A nanobody against an actinomycete thiol-disulfide oxidoreductase

The target was a thiol-disulfide oxidoreductase from Actinomycetes: MSGTLFFDGKCGMCTRSRDFLLKLNRTGELHTEPLQTPGTSERLGIPDSALMDAVRWLDSNGDVYAGAEAANAAVSAALGTRIPLTVYRIPGIRSLEDAVYRWVADHRYRLPGTTPYCESHPVSC

The starting binder was a nanobody (VHH): QLQLVESGGGLVQAGGSMRLSCAASRNIINFVMGWHRQAPGKQRELVAKIYETGTEYADSVKGRFTISRDNTKNTVYLQMNSLKVEDTAVYYCAAADFEEDEEYWGQGTQVTVSS

Computed backbone of the complex, before any changes:
């Protein structure tokens, strides 16, 4: 399962999470890019006003996932197993993970993290 | 590893035009490429970027500068028209590689616009 995780490159917590996933990337199939890369809205088919609402996953088929589903797809790609994504799709678990994801996303700039990706990689953003 | 070499800089009168070139040491198709500039005593600033699906320009250069690339020659260009004295700076070519989390910079080329 191969794809690209688009993350908030101006968010320190988001950057730390991305760095951790890349350390787990046993398959080499997890790729990452900041949401701030110009043209991402058009490339993902998401309005500019909604682009920063959640992380995104673009798979090799061109399908776009958002939020908790995107996070589980990225973990699945890094570990080489679809178990995280399959578990996410269980209706009760899906509702719980979506709620937790939304709370974390709404408070992401107040949560502890590392140097934001866009601060250390200005050319990329 | 990617090496970037700028060329085409020099002295030009205000209102004139100049074309900068950035030769890359290998294929650049998967890189985000751009031009930045640094005037004396100022911070380096973005001038233009070129990526897979488009371009981006600083507000100060829109309509006057055009970034382009030739992937067969591994070269990025910056066409600068209607030059102003305030465009005087060292211009740097830059590239970003998301897979390696690496950014690469050229040595810079001086552009001087005289009145």
């Amino acid at each position: 399962m191969s794809g690209t995780l688009f993350f908030d490159g101006k968010c320190g917590m988001c950057t730390r999470s991305r760095d951790f996933l890349l350390k787990l990337n046993r398959t080499g199939e997890l790729h990452t890019e900041p949401l701030q890369t110009p043209g991402t809205s058009e490339r993902l088919g998401i309005p500019d006003s909604a682009l920063m609402d959640a992380v995104r996953w673009l798979d090799s088929n061109g399908d776009v996932y958002a939020g908790a589903e995107a996070a589980n797809a990225a973990v699945s790609a890094a570990l080489g197993t679809r178990i995280p994504l399959t578990v996410y799709r269980i209706p009760g678990i899906r509702s719980l993970e979506d709620a937790v994801y939304r709370w974390v996303a709404d408070h992401r700039y107040r949560l502890p993290g590392t140097t934001p990706y866009c601060e250390s990689h200005p050319v990329s953003c | 590893q990617l090496q970037l070499v700028e060329s085409g800089g020099g002295l030009v009168q205000a209102g004139g035009s100049m074309r900068l070139s950035c030769a890359a040491s290998r294929n650049i198709i998967n890189f985000v490429m751009g031009w930045h500039r640094q005037a004396p005593g100022k911070q380096r600033e973005l001038v233009a970027k070129i990526y897979e699906t488009g371009t981006e320009y600083a507000d100060s250069v829109k309509g006057r500068f055009t970034i382009s690339r030739d992937n067969t020659k591994n070269t990025v260009y910056l066409q600068m028209n209607s030059l102003k004295v305030e465009d005087t700076a060292v211009y740097y070519c830059a590239a970003a590689d998301f897979e390696e989390d690496e950014e690469y910079w050229g040595q810079g080329t001086q552009v001087t616009v005289s009145s």

The site on the target included the tail of the sequence shown, H121 to C125, with the helical residues R18 and Y117 nearby. It also took in a strand carrying E33 and P34 and the loop that follows, Q36 to G39. Numbering is sequential along each chain and follows no antibody scheme. Every structure was modelled, and every effect on binding was computed from the modelled interface, not measured.

At the start, the binder's A94, A96 and E103 in CDR3 and its framework W105 gathered around target V123, while K49 in CDR2 hydrogen-bonded to the tail's backbone. Binder D101 reached target R18, Y117 and H121. Binder F98 lay against the strand, and binder Y51 against the loop. Each mutant was made from, and compared with, the best design so far, called the incumbent.

The swap E103→D in CDR3 left predicted binding about the same, and the starting design stayed. Glutamate had rested against target H121 and V123 and hydrogen-bonded to the backbone of V123 and S124, as well as to the S124 side chain. Aspartate, with the same charge but one methylene less, lost the bonds to S124 and kept the rest. Those lost bonds were apparently dispensable.

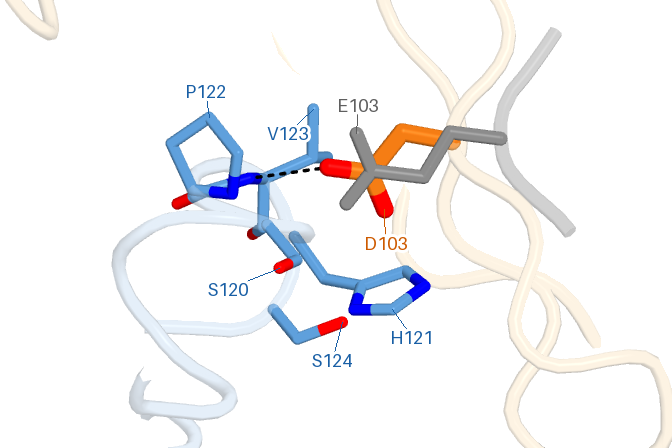
Binder E103→D beside target S120 to S124, with the old side chain gray, the new one orange and the target's residues blue. Dashes in these pictures mark polar contacts in a single prediction; only those that persist from model to model count as bonds in the text.

Together, E56→R in CDR2 and F98→P in CDR3 made a better predicted binder. Phenylalanine had lain against target E33, P34 and S124, whereas proline met E33 and T37. At binder position 56, glutamate had grazed target P38, and arginine brushed Q36 and C125 as well. Binder E99 gained a salt bridge to target R43, although it also came near the like charge of target E33. Proline restricts the backbone and may have set CDR3 in a useful shape, but neither swap was tested alone. Both were carried forward in the new incumbent.

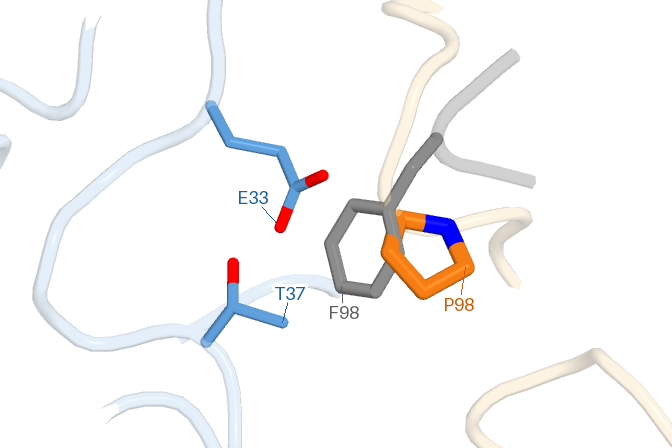
Binder F98→P near target E33 and T37, with the old binder superimposed on the new pose.

With A96→L in CDR3, the nanobody was predicted to bind far worse. Alanine's methyl group had fitted against target V123 and S124. The leucine mutant could not be placed reliably on the target, so it had no contacts to interpret. A reasonable inference is that the space beside the tail was too tight for a larger side chain.

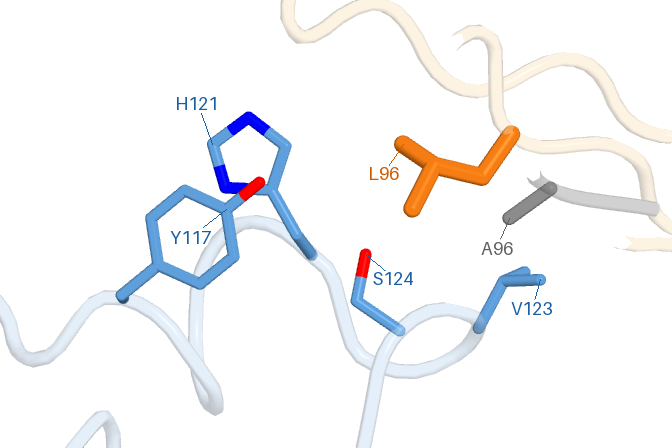
Binder A96→L with target Y117, H121, V123 and S124.

The CDR2 pair E52→L and R56→E made no clear difference to predicted binding and was not kept. Binder position 52 had no consistent contact as either residue, and position 56 went back to grazing only target P38. Binder K49 lost its bond to target V123, while binder P98 and E99 drew away from target E33. This hints that the arginine was not essential to the earlier gain, though the accompanying leucine leaves room for doubt.

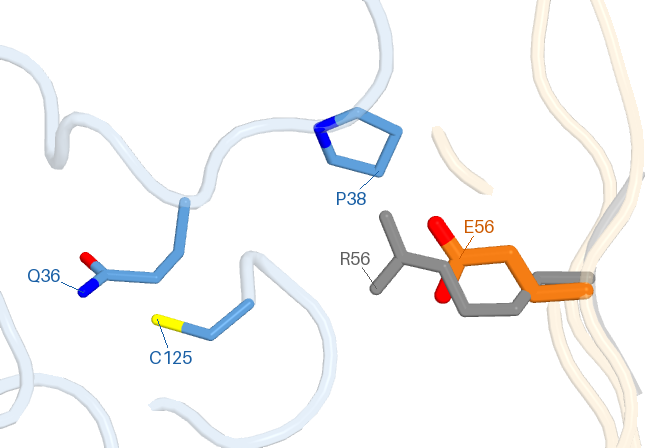
Binder R56→E beside target Q36, P38 and C125.

Combining K49→I with E103→Y gave a poorer predicted binder. Lysine had donated hydrogen bonds to the backbone of target V123 and C125. Isoleucine has no donor in its side chain and only skimmed V123 and S124. Tyrosine leaned on target P122 without replacing glutamate's hydrogen bonds. The whole nanobody shifted: its H36 met target V123 and its L46 met target P38, while its V32 and Y51 left the target loop. Losing polar anchors on the tail probably let it slide, though the blame cannot be divided between the swaps.

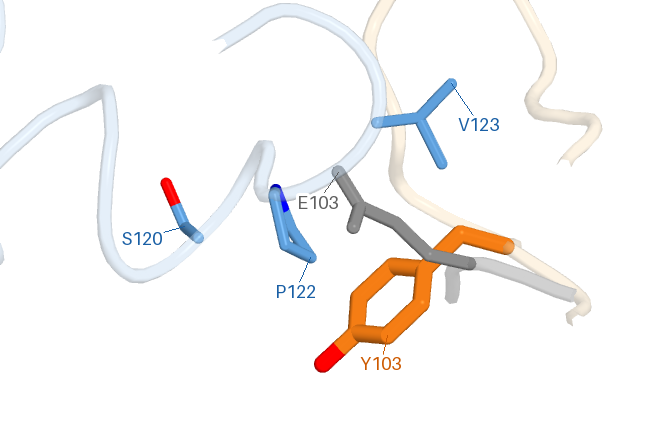
Binder E103→Y near target S120, P122 and V123, with the old binder superimposed on the new pose.

The mutant K49→R was predicted to bind worse. Arginine kept lysine's bonds to the backbone of target V123 and C125 and also reached that of P122. Elsewhere, however, binder V32, Y51 and A96 lost contact with target P38, G39 and S124, respectively. Accommodating the broad guanidinium group may have disturbed the surrounding fit. An added hydrogen bond need not improve an interface.

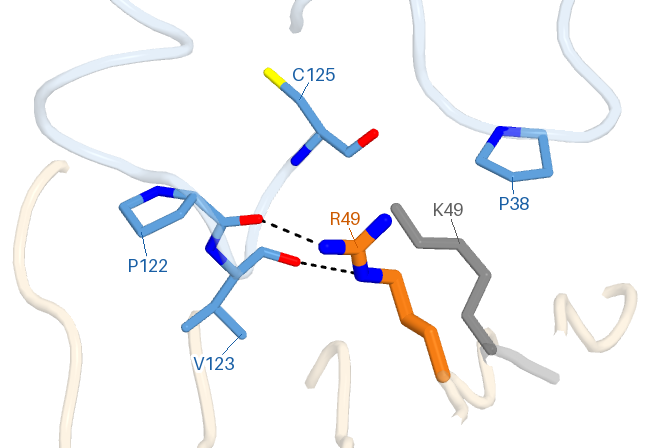
Binder K49→R with target P38, P122, V123 and C125.

A96→V produced a far poorer predicted binder. Where alanine had nestled against target V123 and S124, valine yielded no dependable complex. Valine is smaller than leucine but branches right next to the backbone. That both fared so badly suggests that size mattered more here than added hydrophobic surface.

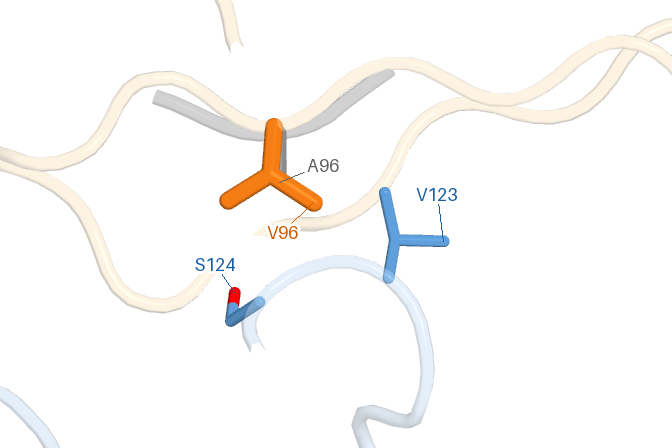
Binder A96→V near target V123 and S124, with the mutant overlaid on the earlier design's pose.

The CDR3 double mutant P98→N and E103→K was predicted to bind far worse. Proline had touched target E33 and T37 and glutamate had held the tail, but the mutant's placement was too uncertain to read. Lysine's side chain cannot accept hydrogen bonds as a carboxylate does, and asparagine may have loosened CDR3. Either effect, or both, could have been responsible.

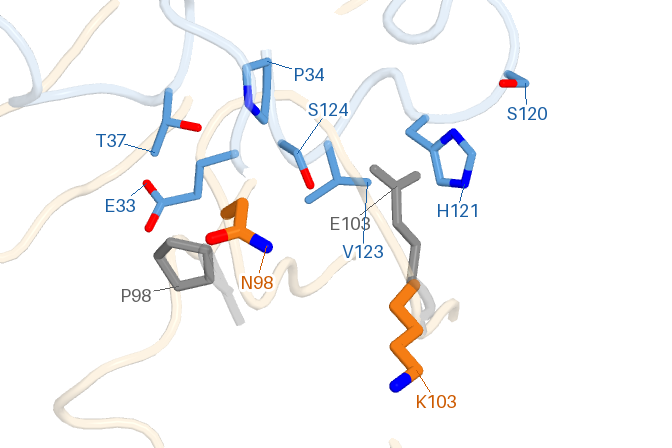
Binder P98→N and E103→K overlaid on the earlier design's pose, with target residues including E33, T37, H121 and V123.

E103→D, now made in the incumbent carrying R56 and P98, was neither a better nor a poorer predicted binder. Aspartate gave up the contact with target P122 and the bonds to S124, but still lay against H121 and V123 and bonded to the V123 backbone. That shared core seemed to be enough. The incumbent kept its glutamate.

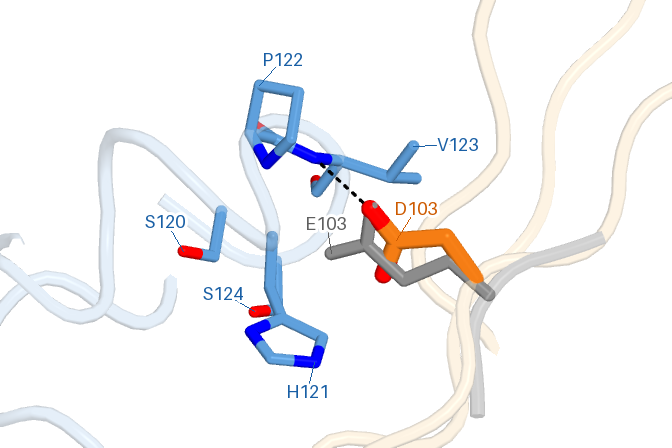
Binder E103→D alongside target S120, H121, P122, V123 and S124.

Pairing K49→M with E103→N gave a far poorer predicted binder. Both original residues had hydrogen-bonded to the backbone of the target's tail, and without them no convincing arrangement emerged. Methionine resembles lysine in shape but lacks its amine, and asparagine is polar but uncharged. The result fits a need for charged partners along the tail, without showing which mattered more.

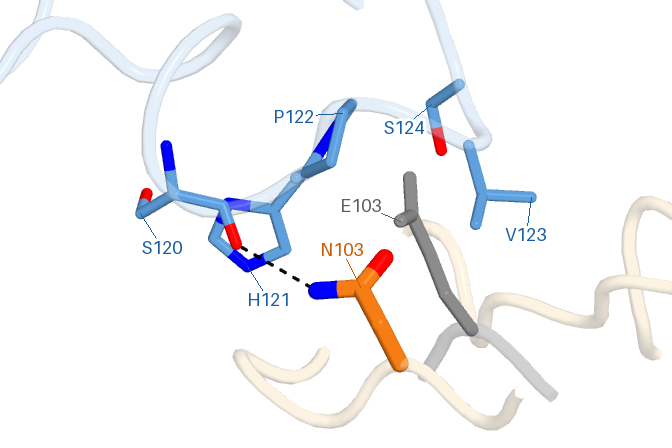
Binder E103→N beside target S120 to S124.

Predicted binding held steady with V32→L in CDR1. Valine had touched target P38, whereas the longer leucine reached V123 and S124. Around it, binder K49 gained contact with target P38 and C125, binder Y51 traded target G39 for T37, and binder P98 left T37. The gains and losses appeared to cancel, and the swap was not retained.

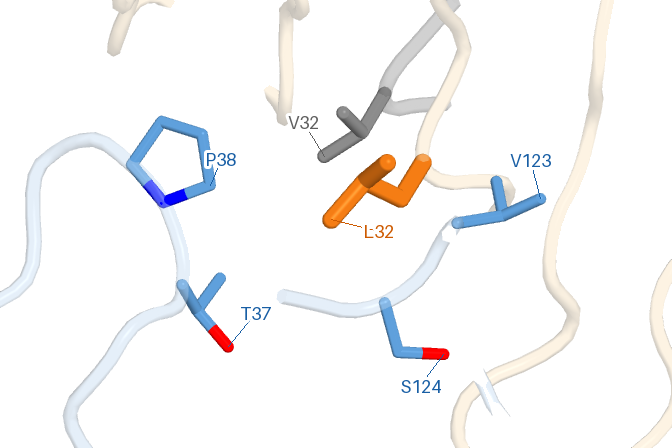
Binder V32→L with target T37, P38, V123 and S124.

The single swap D101→V in CDR3 made a far poorer predicted binder. Aspartate had formed a salt bridge with target R18 and a hydrogen bond with Y117, while its backbone bonded to target H121. No trustworthy complex was found with valine. Its nonpolar side chain could satisfy neither R18 nor Y117, and its branching may also have strained CDR3.

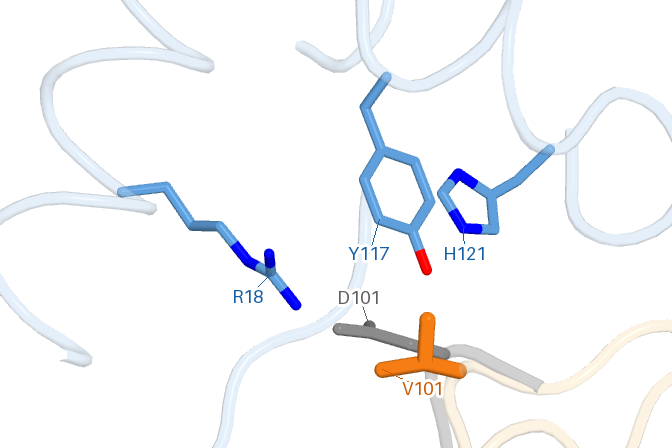
Binder D101→V with target R18, Y117 and H121.

Y51→T in CDR2 was predicted to bind about as well as the incumbent, which stayed in place. The tyrosine ring had covered target P38 and G39. Threonine still touched P38 and added a hydrogen bond to its backbone, and binder T53 bonded to the backbone of target G39. Among the losses was the salt bridge from binder E99 to target R43. The target loop seemed to accept small polar groups about as readily as an aromatic ring.

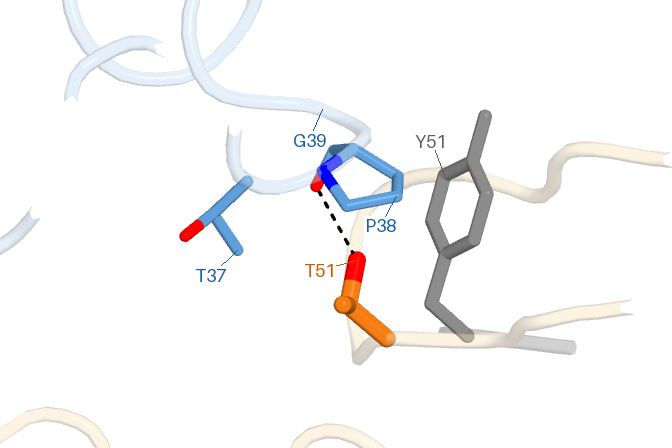
Binder Y51→T beside target T37, P38 and G39.

A mutant carrying P98→Q and D101→A was predicted to bind far worse, and its position on the target was unresolved. It lacked both the rigid proline that had met target E33 and T37 and the carboxylate that had engaged target R18 and Y117. CDR3 may thus have lost its shape and an anchor at once.

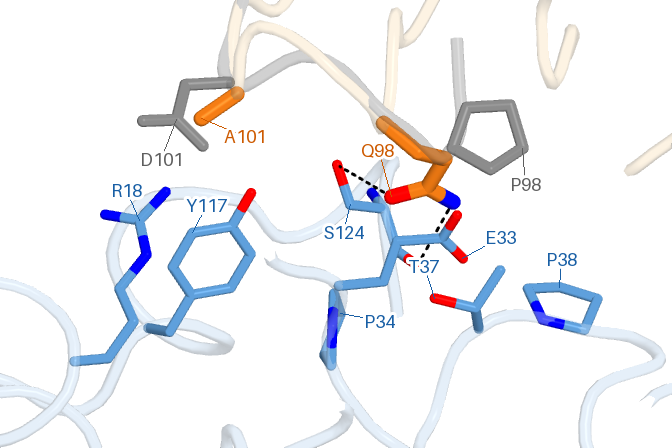
Binder P98→Q and D101→A with target residues including R18, E33, T37 and Y117.

A96→F with D101→Y was also a far poorer predicted binder. Aromatic rings replaced the methyl beside target V123 and S124 and the acid facing target R18, and no new contacts could be assigned with confidence. Crowding and a lost salt bridge are both plausible causes, since each position had already proved sensitive on its own.

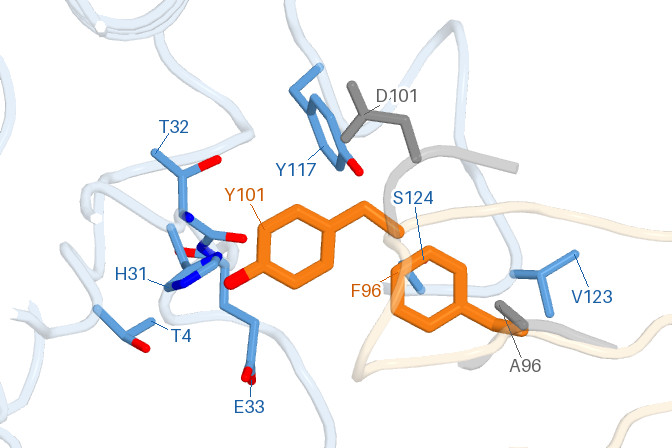
Binder A96→F and D101→Y overlaid on the earlier design's pose, with target residues including E33, Y117, V123 and S124.

When E99→Y was combined with D101→M, predicted binding was far worse. These acids had formed salt bridges with target R43 and R18, respectively, and the mutant settled into no reliable pose. Replacing binder E99 removed a like charge near target E33, but any relief was evidently outweighed. The effect of the tyrosine itself could not be separated from that of the methionine.

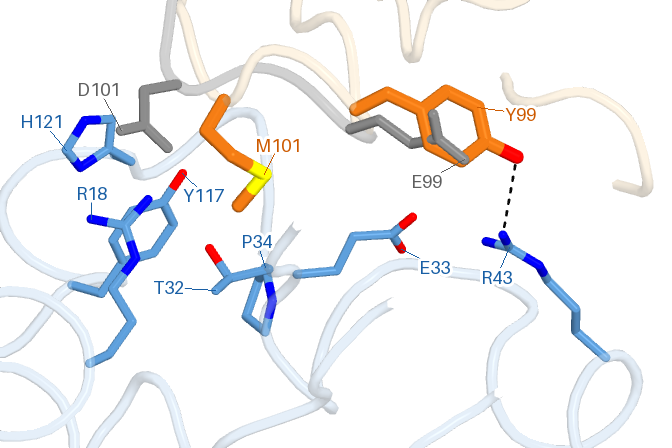
Binder E99→Y and D101→M with target residues including R18, E33, R43 and Y117.

On its own, D101→A was a poorer predicted binder. Alanine kept the backbone hydrogen bond to target H121 but lost aspartate's links to R18 and Y117. Binder P98 also parted from target E33, and binder E99 from target R43. The damage was milder than with valine, perhaps because alanine removed the carboxylate without adding awkward bulk. It was also milder than when P98→Q came with it, which suggests that the proline was useful, at least in that setting.

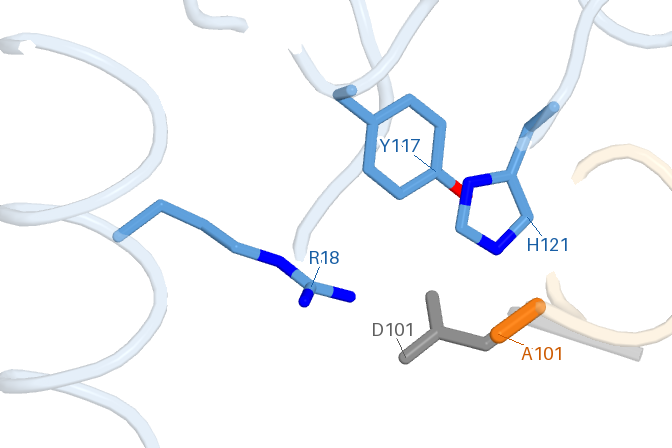
Binder D101→A beside target R18, Y117 and H121.

G54→A in CDR2 made a far better predicted binder and became the incumbent. Glycine had made no lasting contact, whereas alanine's methyl sat against the ring of target P38. Binder K49 gained contact with target P38 and C125, and binder Y51 moved from target G39 to T37. Binder V32 let go of target P38 and binder A96 of target S124, as they had with K49→R, so those losses alone could hardly explain that earlier setback. The methyl probably filled a small nonpolar gap, and it may also have stiffened CDR2.

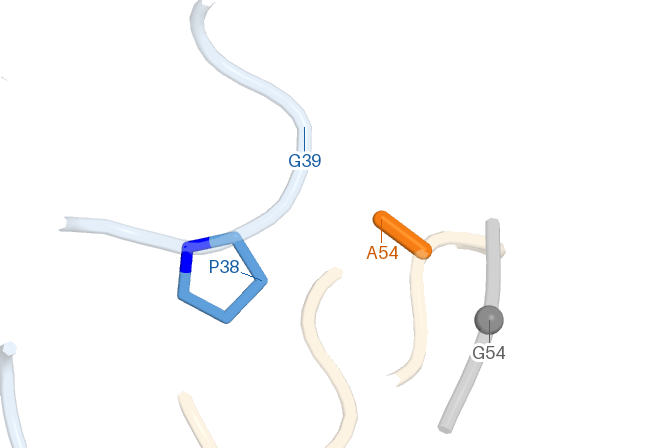
Binder G54→A next to target P38 and G39.

Adding I29→A in CDR1 together with E103→D left predicted binding essentially unchanged, and neither swap was kept. Binder position 29 had no regular contact with the target before or after. Aspartate again preserved the contacts with target H121 and V123 while dropping the bond to S124, which binder V32 now touched.

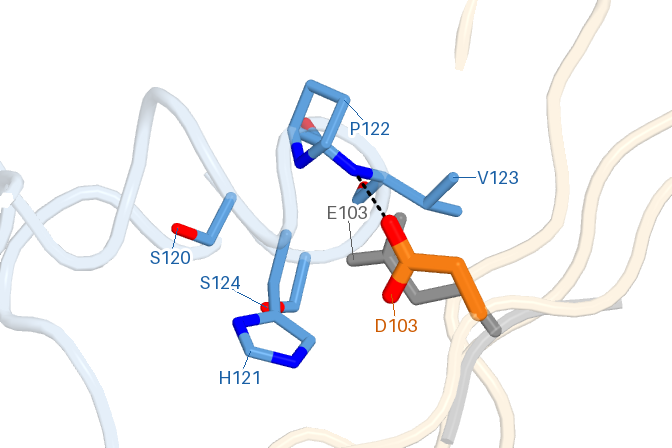
Binder E103→D with target residues S120 through S124.

The best design overall carried G54→A, E56→R and F98→P, and was predicted to bind far better than the start: QLQLVESGGGLVQAGGSMRLSCAASRNIINFVMGWHRQAPGKQRELVAKIYETATRYADSVKGRFTISRDNTKNTVYLQMNSLKVEDTAVYYCAAADPEEDEEYWGQGTQVTVSS

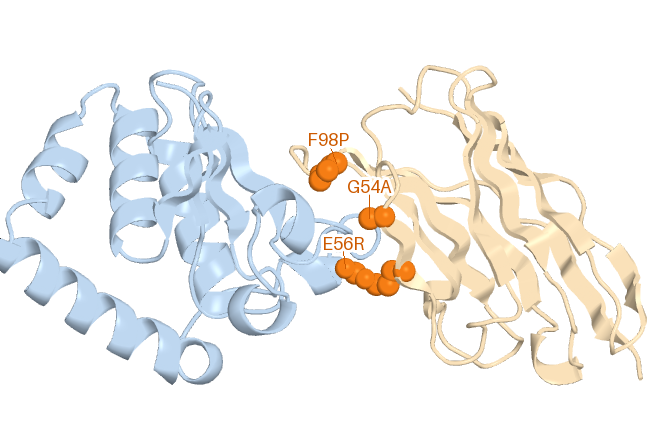
The whole final complex, with the target pale blue, the binder pale orange and the side chains changed by G54→A, E56→R and F98→P as orange spheres.

In this confidently modelled complex, the binder held the target's tail and the loop around P38 together. Binder K49 and R56 spanned the two, both lying against P38. K49 hydrogen-bonded to the backbone of target P122, V123 and C125, and R56 to that of target Q36 and C125.

Along the target's tail, the predictions favored a binder with lysine at 49, an acid of either length at 103 and a small alanine at 96, with the unvaried A94 and W105 completing the surface around target V123. They favored aspartate at 101 to meet target R18 and Y117, and alanine at 54 to sit against target P38. Proline at 98 and arginine at 56 helped as a pair, while binder positions 32 and 51 tolerated the alternatives tried. The changes to avoid, by these predictions, were adding bulk at 96, removing the acid at 101, replacing K49 even with arginine, and giving up the acid at 103, although that was only tried alongside other swaps.